# Nanobody replacements against a DUF4296 domain-containing protein

The starting design is a nanobody (VHH) that the model cannot place with confidence on its target, a DUF4296 domain-containing protein from Rubricoccus marinus.

Target sequence, possibly one domain of the protein: MKTPLALSTMLLLAACGESPEASGEEGAVPTDTTLAIILADLHLADARAETTGEPLDSLRALAFAHHGTDSVAVERRLREHSEQPEDVSALFGAVQDILRRPTTQTP

Starting nanobody: QVQLQESGGGLVEAGGSLRLSCLGSGLTLIILSMGWFRQAPGKEREFVASIRSFTGSTNYADSVKGRFTISRDNAKNTVYLQMSSLKPEDTAVYYCAGSGLSGSYVWGQGTQVTVSS

Predicted starting complex, target first:
């Protein structure tokens, strides 16, 4: 049969065993889903202001009030995440997913 | 505080190409859209291109469609403007700009692009 002479490279055979989808990304950071929803709503307020001509400051104020927050609190929370690149990446992905969801596709 | 810094400007012959970069520093996560504007001597500042931070949706001025491409590298907090088929009328100071949470724009200092015929 085959005789493994080099032991140090056998760890690649554990690629199936490491369950890369389970351990690589998921275990690092819980996504700040609440912040992602707030950011998505602010983006939608901007889009609505652009489309309708409504005052941007008014639409953003409604979004902040709906979430019981303000721009200072949101900035501070973003600053905390910005120290960890994986937090930033997860947050961006969550916001993108919220903004791309078609309402007609839900069961 | 967010700060934007442009680079990549210079002198290029007509028909040539340049790539502009806009590096964001500070709390750049508050920037919802980034883009490029330009101002030729004696003219008003005009829109060139934009890209939305979360969706990657792009928009272009008619005068640059098909010649310029905007892109973003989120990991580097950098937005690029790839300019091709440059014409003398593209000569301007190019400014990077970002729209943030407060609704105000943040502007870079500008980079000169000069296209010789």
């Amino acid at each position: 049969m085959k005789t493994p002479l080099a032991l140090s490279t056998m760890l690649l055979l554990a690629a199936c065993g490491e369950s890369p989808e389970a351990s690589g990304e998921e275990g690092a950071v819980p996504t700040d889903t609440t912040l992602a929803i707030i950011l998505a709503d602010l983006h939608l307020a901007d889009a609505r202001a652009e489309t309708t001509g409504e005052p941007l400051d008014s639409l953003r104020a409604l979004a902040f009030a709906h979430h019981g927050t303000d721009s200072v609190a949101v900035e501070r929370r973003l600053r905390e995440h910005s120290e960890q690149p994986e937090d930033v990446s997860a947050l961006f992905g969550a916001v993108q997913d919220i903004l791309r969801r078609p309402t007609t596709q839900t069961p | 505080q967010v700060q934007l810094q442009e680079s990549g400007g210079g002198l290029v012959e007509a028909g040539g190409s340049l790539r502009l970069s806009c590096l964001g520093s500070g709390l750049t996560l508050i920037i919802l859209s980034m883009g490029w504007f330009r101002q030729a001597p004696g003219k008003e500042r005009e829109f060139v291109a934009s890209i939305r931070s979360f969706t990657g949706s792009t928009n272009y001025a008619d005068s640059v469609k098909g010649r310029f491409t905007i892109s973003r590298d989120n990991a580097k907090n950098t937005v690029y403007l790839q300019m091709s088929s440059l014409k003398p009328e593209d000569t301007a100071v190019y400014y990077c700009a970002g729209s943030g949470l407060s609704g105000s724009y943040v502007w870079g200092q500008g980079t000169q692009v000069t296209v010789s015929s």

The structures and binding outcomes here are all predictions, with no experimental measurements behind them.

Residues are numbered sequentially along each chain, not by an antibody scheme, and belong to the nanobody unless marked as the target's. CDR1, CDR2 and CDR3 are its binding loops. Each step is made from and compared with the baseline, the best design so far.

## Step 1: S53->W

What happens when tryptophan replaces S53 in CDR2?

Result: Predicted binding is about the same, and the baseline stays. Neither version has a reliable placement, so there is no sign that the large ring finds a partner.

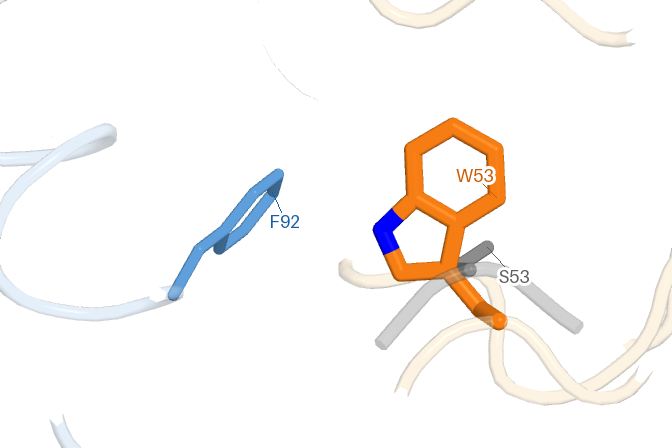
S53->W is shown with the old side chain in gray, the new one in orange and target F92 in blue. The close-ups each come from a single predicted structure, whose polar contacts are dashed; the discussion ignores those that don't recur across predictions.

## Step 2: F54->Y

What does tyrosine do in place of F54 in CDR2?

Result: By the model, the design is about as likely to bind as before, so F54 stays. Adding a hydroxyl to the ring leaves the nanobody's position unresolved.

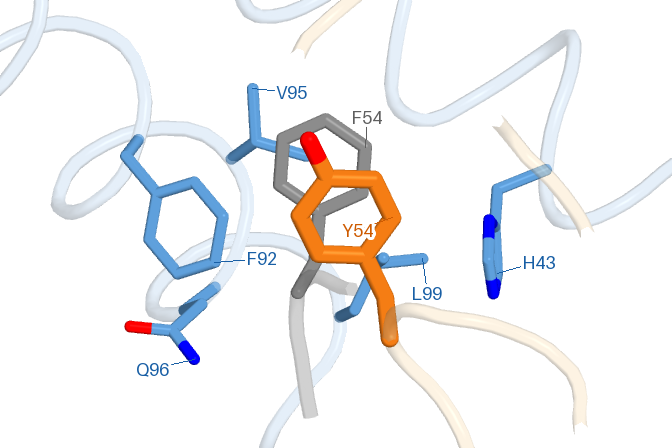
F54->Y appears with target H43, F92, V95, Q96 and L99.

## Step 3: L101->I

How does isoleucine compare with L101 in CDR3?

Result: It is predicted to stabilize the complex, and I101 enters the baseline. The previously unplaced nanobody now has a defined position, with I101 nestled against target L42, S71, V74 and E75. Both side chains are nonpolar and equal in size, but isoleucine branches nearer the backbone, a shape that may better fit this helical surface.

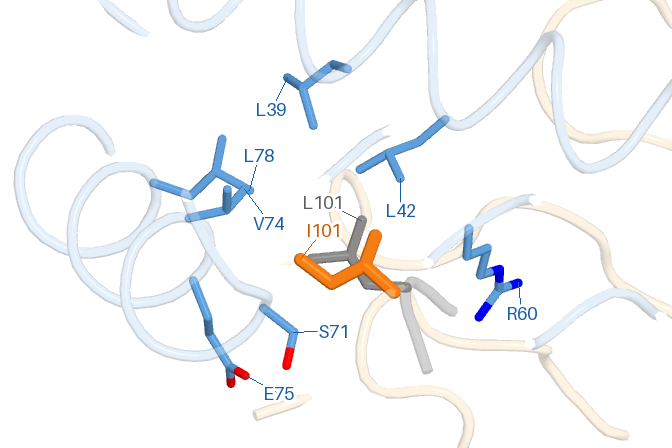
L101->I is drawn among target L39, L42, R60, S71, V74, E75 and L78.

## Step 4: S53->L

What follows from placing leucine at S53 in CDR2?

Result: Predicted stability hardly changes, and S53 stays. Serine grazes target H43, whereas leucine finds no lasting partner. The nanobody shifts and I30 leaves target E75, with no evident net cost.

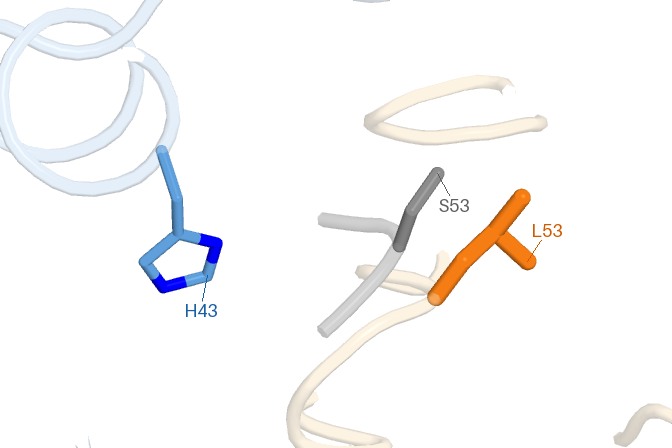
S53->L is shown with target H43.

## Step 5: L29->G and G103->D

How does the design fare with glycine at L29 in CDR1 and aspartate at G103 in CDR3?

Result: It is less likely to bind, by the model, and the pair is dropped. L29 rests against target L78, V88 and F92, while G103 brushes target D57 and R60; the variant cannot be placed reliably. Losing a nonpolar side chain could be responsible, as could adding negative charge near target D57. The two effects are not separated.

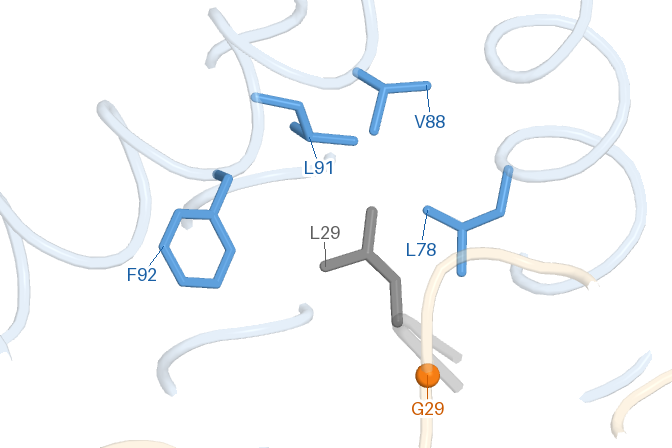
L29->G is shown with target L78, V88, L91 and F92, the variant overlaid on the earlier design's pose.

## Step 6: G56->D

What is the effect of aspartate at G56 in CDR2?

Result: The model finds little difference in binding, so the baseline holds. Neither residue keeps hold of the target. Elsewhere, I30 meets target L78, and R52 and T55 meet target H43 as L32 leaves it, an exchange with no clear benefit.

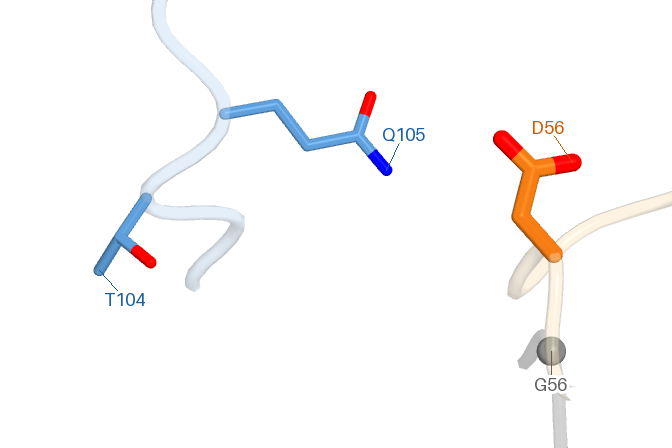
G56->D appears with target T104 and Q105.

## Step 7: L32->N

What happens when asparagine replaces L32 in CDR1?

Result: The replacement is predicted to destabilize the complex, and L32 stays. Leucine lies against target L42, H43 and D46, but with asparagine the nanobody's placement becomes uncertain. A polar amide is probably a poor substitute beside the nonpolar target L42.

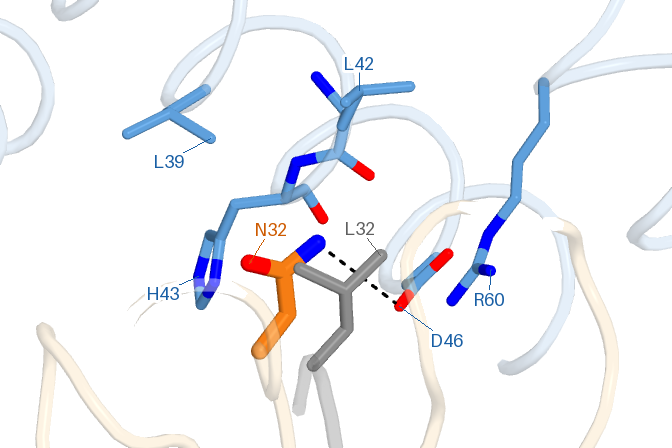
L32->N is drawn with target L39, L42, H43, D46 and R60.

## Step 8: R52->N

How does asparagine compare with R52 in CDR2?

Result: Binding becomes less likely, by the model, so R52 is retained. Arginine forms a salt bridge with target E50, leans on target D46 and A47, and hydrogen-bonds to the backbone of target D46. The variant has no dependable placement, plausibly because asparagine lacks the reach and positive charge that suit this acidic patch.

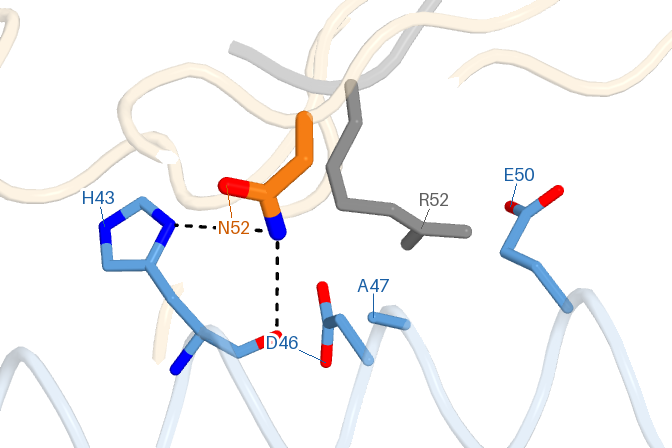
R52->N is shown with target H43, D46, A47 and E50.

## Step 9: I101->T

What does threonine do in place of I101 in CDR3?

Result: The model predicts a destabilized complex, and I101 stays. The fit against target L42, S71, V74 and E75 gives way to an uncertain placement. Threonine branches like isoleucine but is smaller and polar. Taken with step 3, this suggests that both shape and nonpolar bulk matter here.

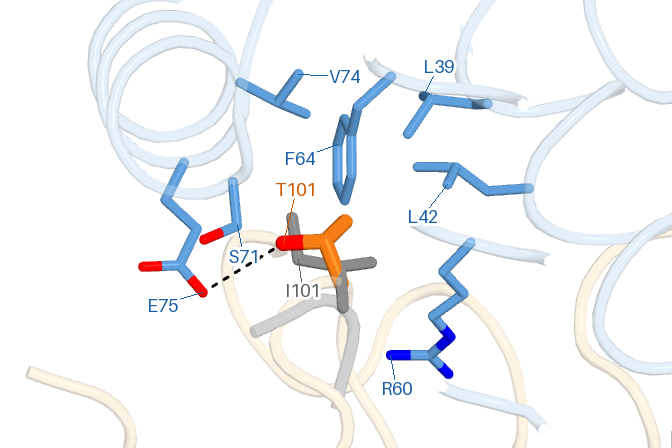
I101->T appears among target L39, L42, R60, F64, S71, V74 and E75.

## Step 10: G100->E

What follows from placing glutamate at G100 in CDR3?

Result: The design is more likely to bind, by the model, and E100 joins the baseline. Both residues hydrogen-bond to target R60 through the backbone, so the contacts do not explain the gain. A less flexible loop or general charge attraction might contribute, though no salt bridge appears.

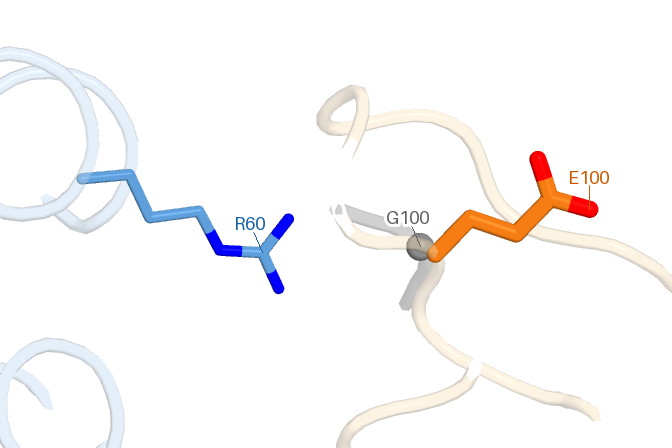
G100->E is shown with target R60.

## Step 11: L27->P

How does the design fare with proline at L27 in CDR1?

Result: Proline is predicted to destabilize the complex and is not kept. Leucine touches target L78 and R79, while proline reaches only the latter. I30 picks up target L78, but I101 loses target S71. Proline's shorter reach and constrained backbone may both disturb the fit.

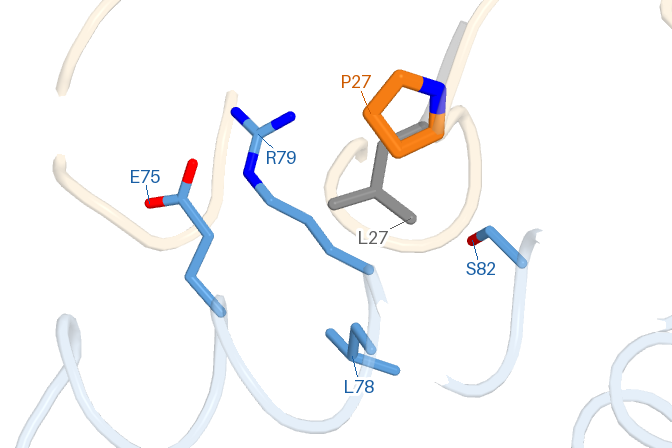
L27->P is drawn with target E75, L78, R79 and S82.

## Step 12: L32->I and F54->N

What happens with isoleucine at L32 in CDR1 and asparagine at F54 in CDR2?

Result: By the model, binding is far less likely, and the baseline stands. L32 contacts target L42, and F54 lies against target H43, F92, V95 and L99; the variant has no trustworthy placement. Removing an aromatic ring from that largely nonpolar patch is a plausible cause, but the altered branching at position 32 may also matter.

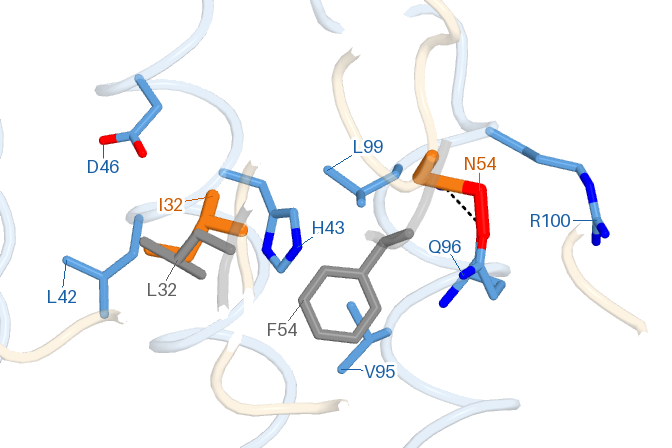
F54->N and L32->I appear with target L42, H43, D46, V95, Q96, L99 and R100.

## Step 13: F54->N and E100->D

What does asparagine at F54 in CDR2 do alongside aspartate at E100 in CDR3?

Result: The pair is predicted to destabilize the complex greatly and is discarded. With the placement uncertain, neither the ring's contacts nor the backbone hydrogen bond from E100 to target R60 has a clear successor. Two large losses now share F54->N, which casts suspicion on it, although it is never tested alone.

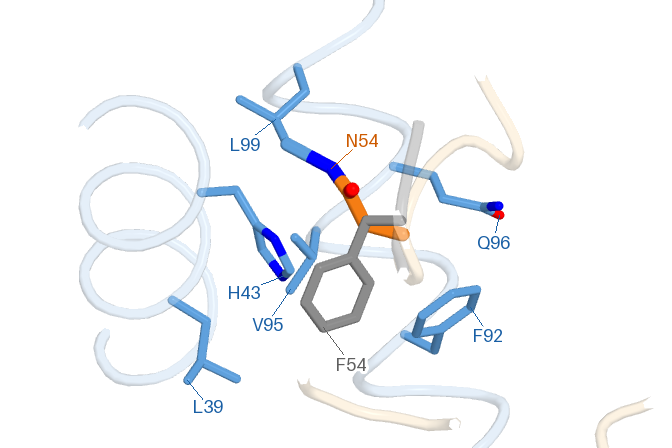
F54->N is shown with target L39, H43, F92, V95, Q96 and L99.

## Step 14: T28->L and S99->N

How does the design fare with leucine at T28 in CDR1 and asparagine at S99 in CDR3?

Result: Together they are predicted to stabilize the complex, and both enter the baseline. Position 28 has no persistent target contact either way, and both serine and asparagine hydrogen-bond to target R60. The amide might offer better geometry, but the contacts do not show which replacement helps.

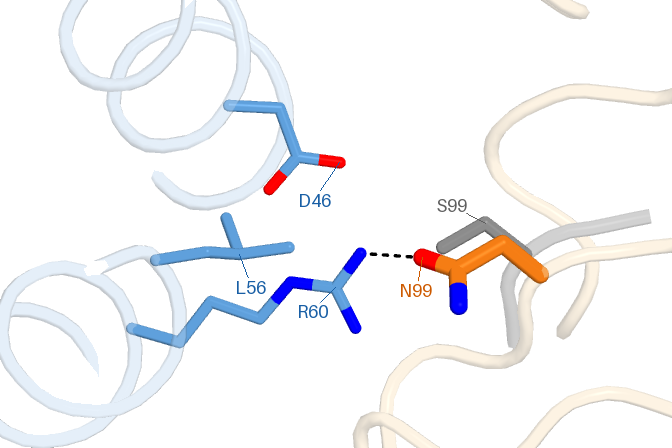
S99->N is drawn with target D46, L56 and R60.

## Step 15: N99->I

What is the effect of isoleucine at N99 in CDR3?

Result: The design is much less likely to bind, by the model, so N99 stays. The hydrogen bond to target R60 disappears, isoleucine finds no stable contact instead, and I30 loses target E75. A side chain able to accept a hydrogen bond from arginine seems important here.

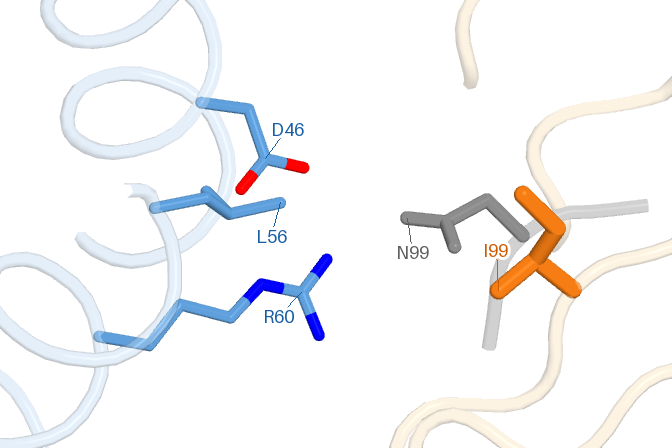
N99->I appears with target D46, L56 and R60.

## Step 16: L29->F

How does phenylalanine compare with L29 in CDR1?

Result: It is predicted to destabilize the complex, and L29 remains. Leucine sits against target L78 and V88, whereas phenylalanine makes no consistent contact, and L32 also loses target L42. The ring may be too bulky or rigid for this spot, despite being nonpolar.

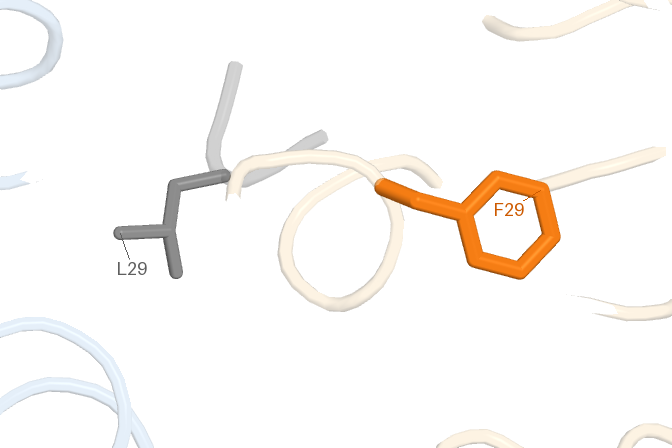
L29->F is shown with the old binder overlaid on the new pose and no target residue near enough to draw.

## Step 17: I30->Q

What happens when glutamine replaces I30 in CDR1?

Result: Predicted binding is essentially unchanged, and I30 stays. Both side chains rest against target E75, and L29 gains contact with target L91. This position appears to tolerate polar as well as nonpolar character.

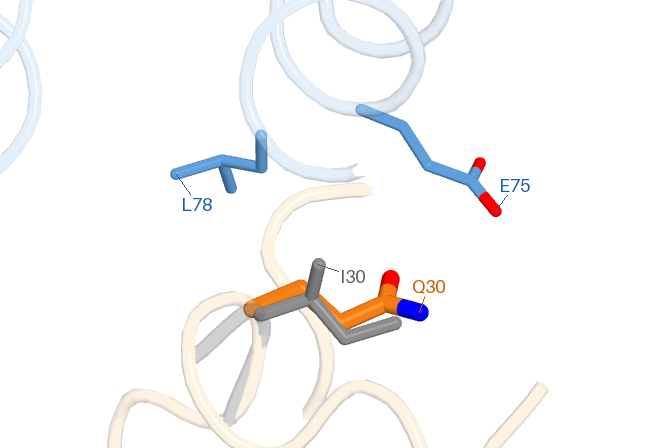
I30->Q is shown with target E75 and L78, the old binder overlaid on the new pose.

## Step 18: L27->P and I31->L

What follows from proline at L27 and leucine at I31, both in CDR1?

Result: The model predicts a strongly destabilized complex, so neither is kept. Position 27 trades target E75, L78 and R79 for target S82, while position 31 has no lasting contact in either form. L29 gains target F92, I30 gains target R79, and I101 swaps target L42 for target F64. Proline is also unfavorable in step 11, but the larger loss here could reflect I31->L or the changed baseline.

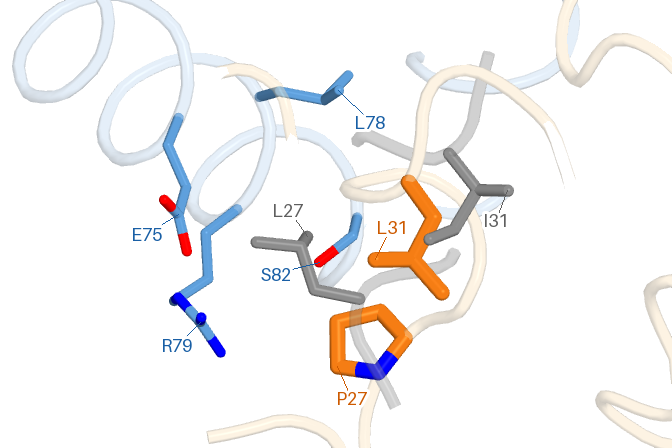
L27->P and I31->L are drawn with target E75, L78, R79 and S82.

## Step 19: N99->P

What does proline do in place of N99 in CDR3?

Result: Binding is far less likely, by the model, and the baseline is unchanged. Proline presses against target L56 and R60 but lacks asparagine's hydrogen bond to the latter. L27 gains target S82 and I101 gains target F64 and L78, while I30 loses target E75. As in step 15, the missing hydrogen bond is a likely cost, perhaps compounded here by backbone strain.

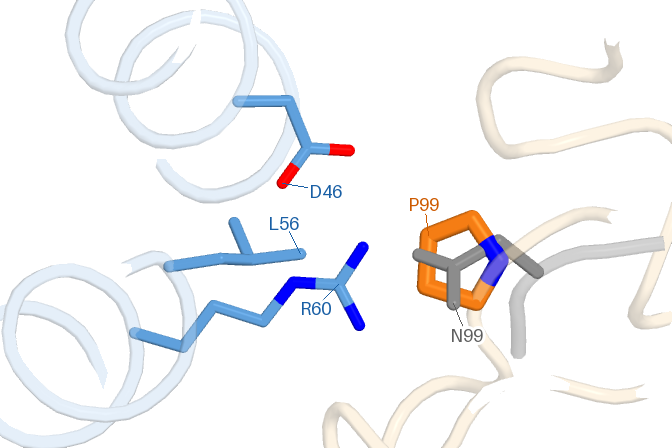
N99->P appears with target D46, L56 and R60.

## The best design

The best design carries T28->L, S99->N, G100->E and L101->I. By the model it is far more likely to bind than the start, though confidence in its interface is only moderate.

Final sequence: QVQLQESGGGLVEAGGSLRLSCLGSGLLLIILSMGWFRQAPGKEREFVASIRSFTGSTNYADSVKGRFTISRDNAKNTVYLQMSSLKPEDTAVYYCAGNEISGSYVWGQGTQVTVSS

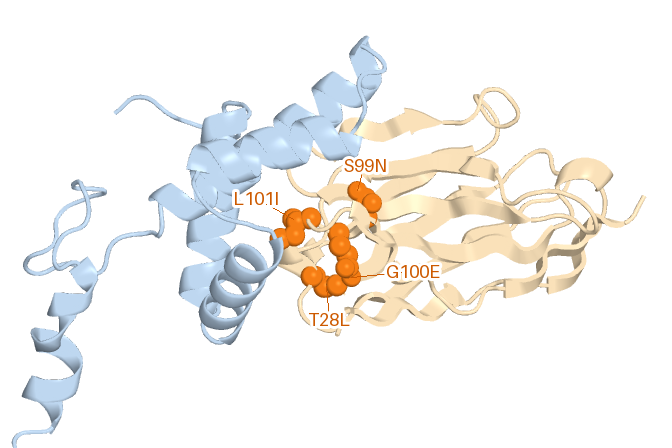
The whole final complex shows the target in pale blue, the binder in pale orange and side chains that differ from the start as orange spheres.

## What this target wants from a binder

In CDR3, the predictions favor hydrogen bonds to target R60 next to a closely fitted nonpolar side chain. N99 bonds to that arginine, as do E100 and I101 through the backbone. Position 99 appears to need a small hydrogen-bond acceptor, and glutamate is preferred to glycine at 100. At 101, isoleucine suits target L42, S71, V74 and E75 better than leucine or threonine.

In CDR1, they favor leucines: L27 on target E75, L78 and R79, L29 on target L78 and V88, and L32 on target L42. In CDR2, they favor the long, positive R52 opposite target E50, which also hydrogen-bonds with N59. They probably also favor an aromatic ring at 54 against target H43, F92 and V95, supported by a backbone hydrogen bond to target Q96 and by T55 on target L99.

The predictions argue against proline at 27, phenylalanine at 29, asparagine at 32 or 52, and especially isoleucine or proline at 99. Glycine at 29 and asparagine at 54 are suspect, but only from paired replacements. The replacements tried at 30, 53 and 56 make little difference. Overall, the model favors keeping the fitted nonpolar side chains and the polar partners of target E50 and R60 over simply adding contacts.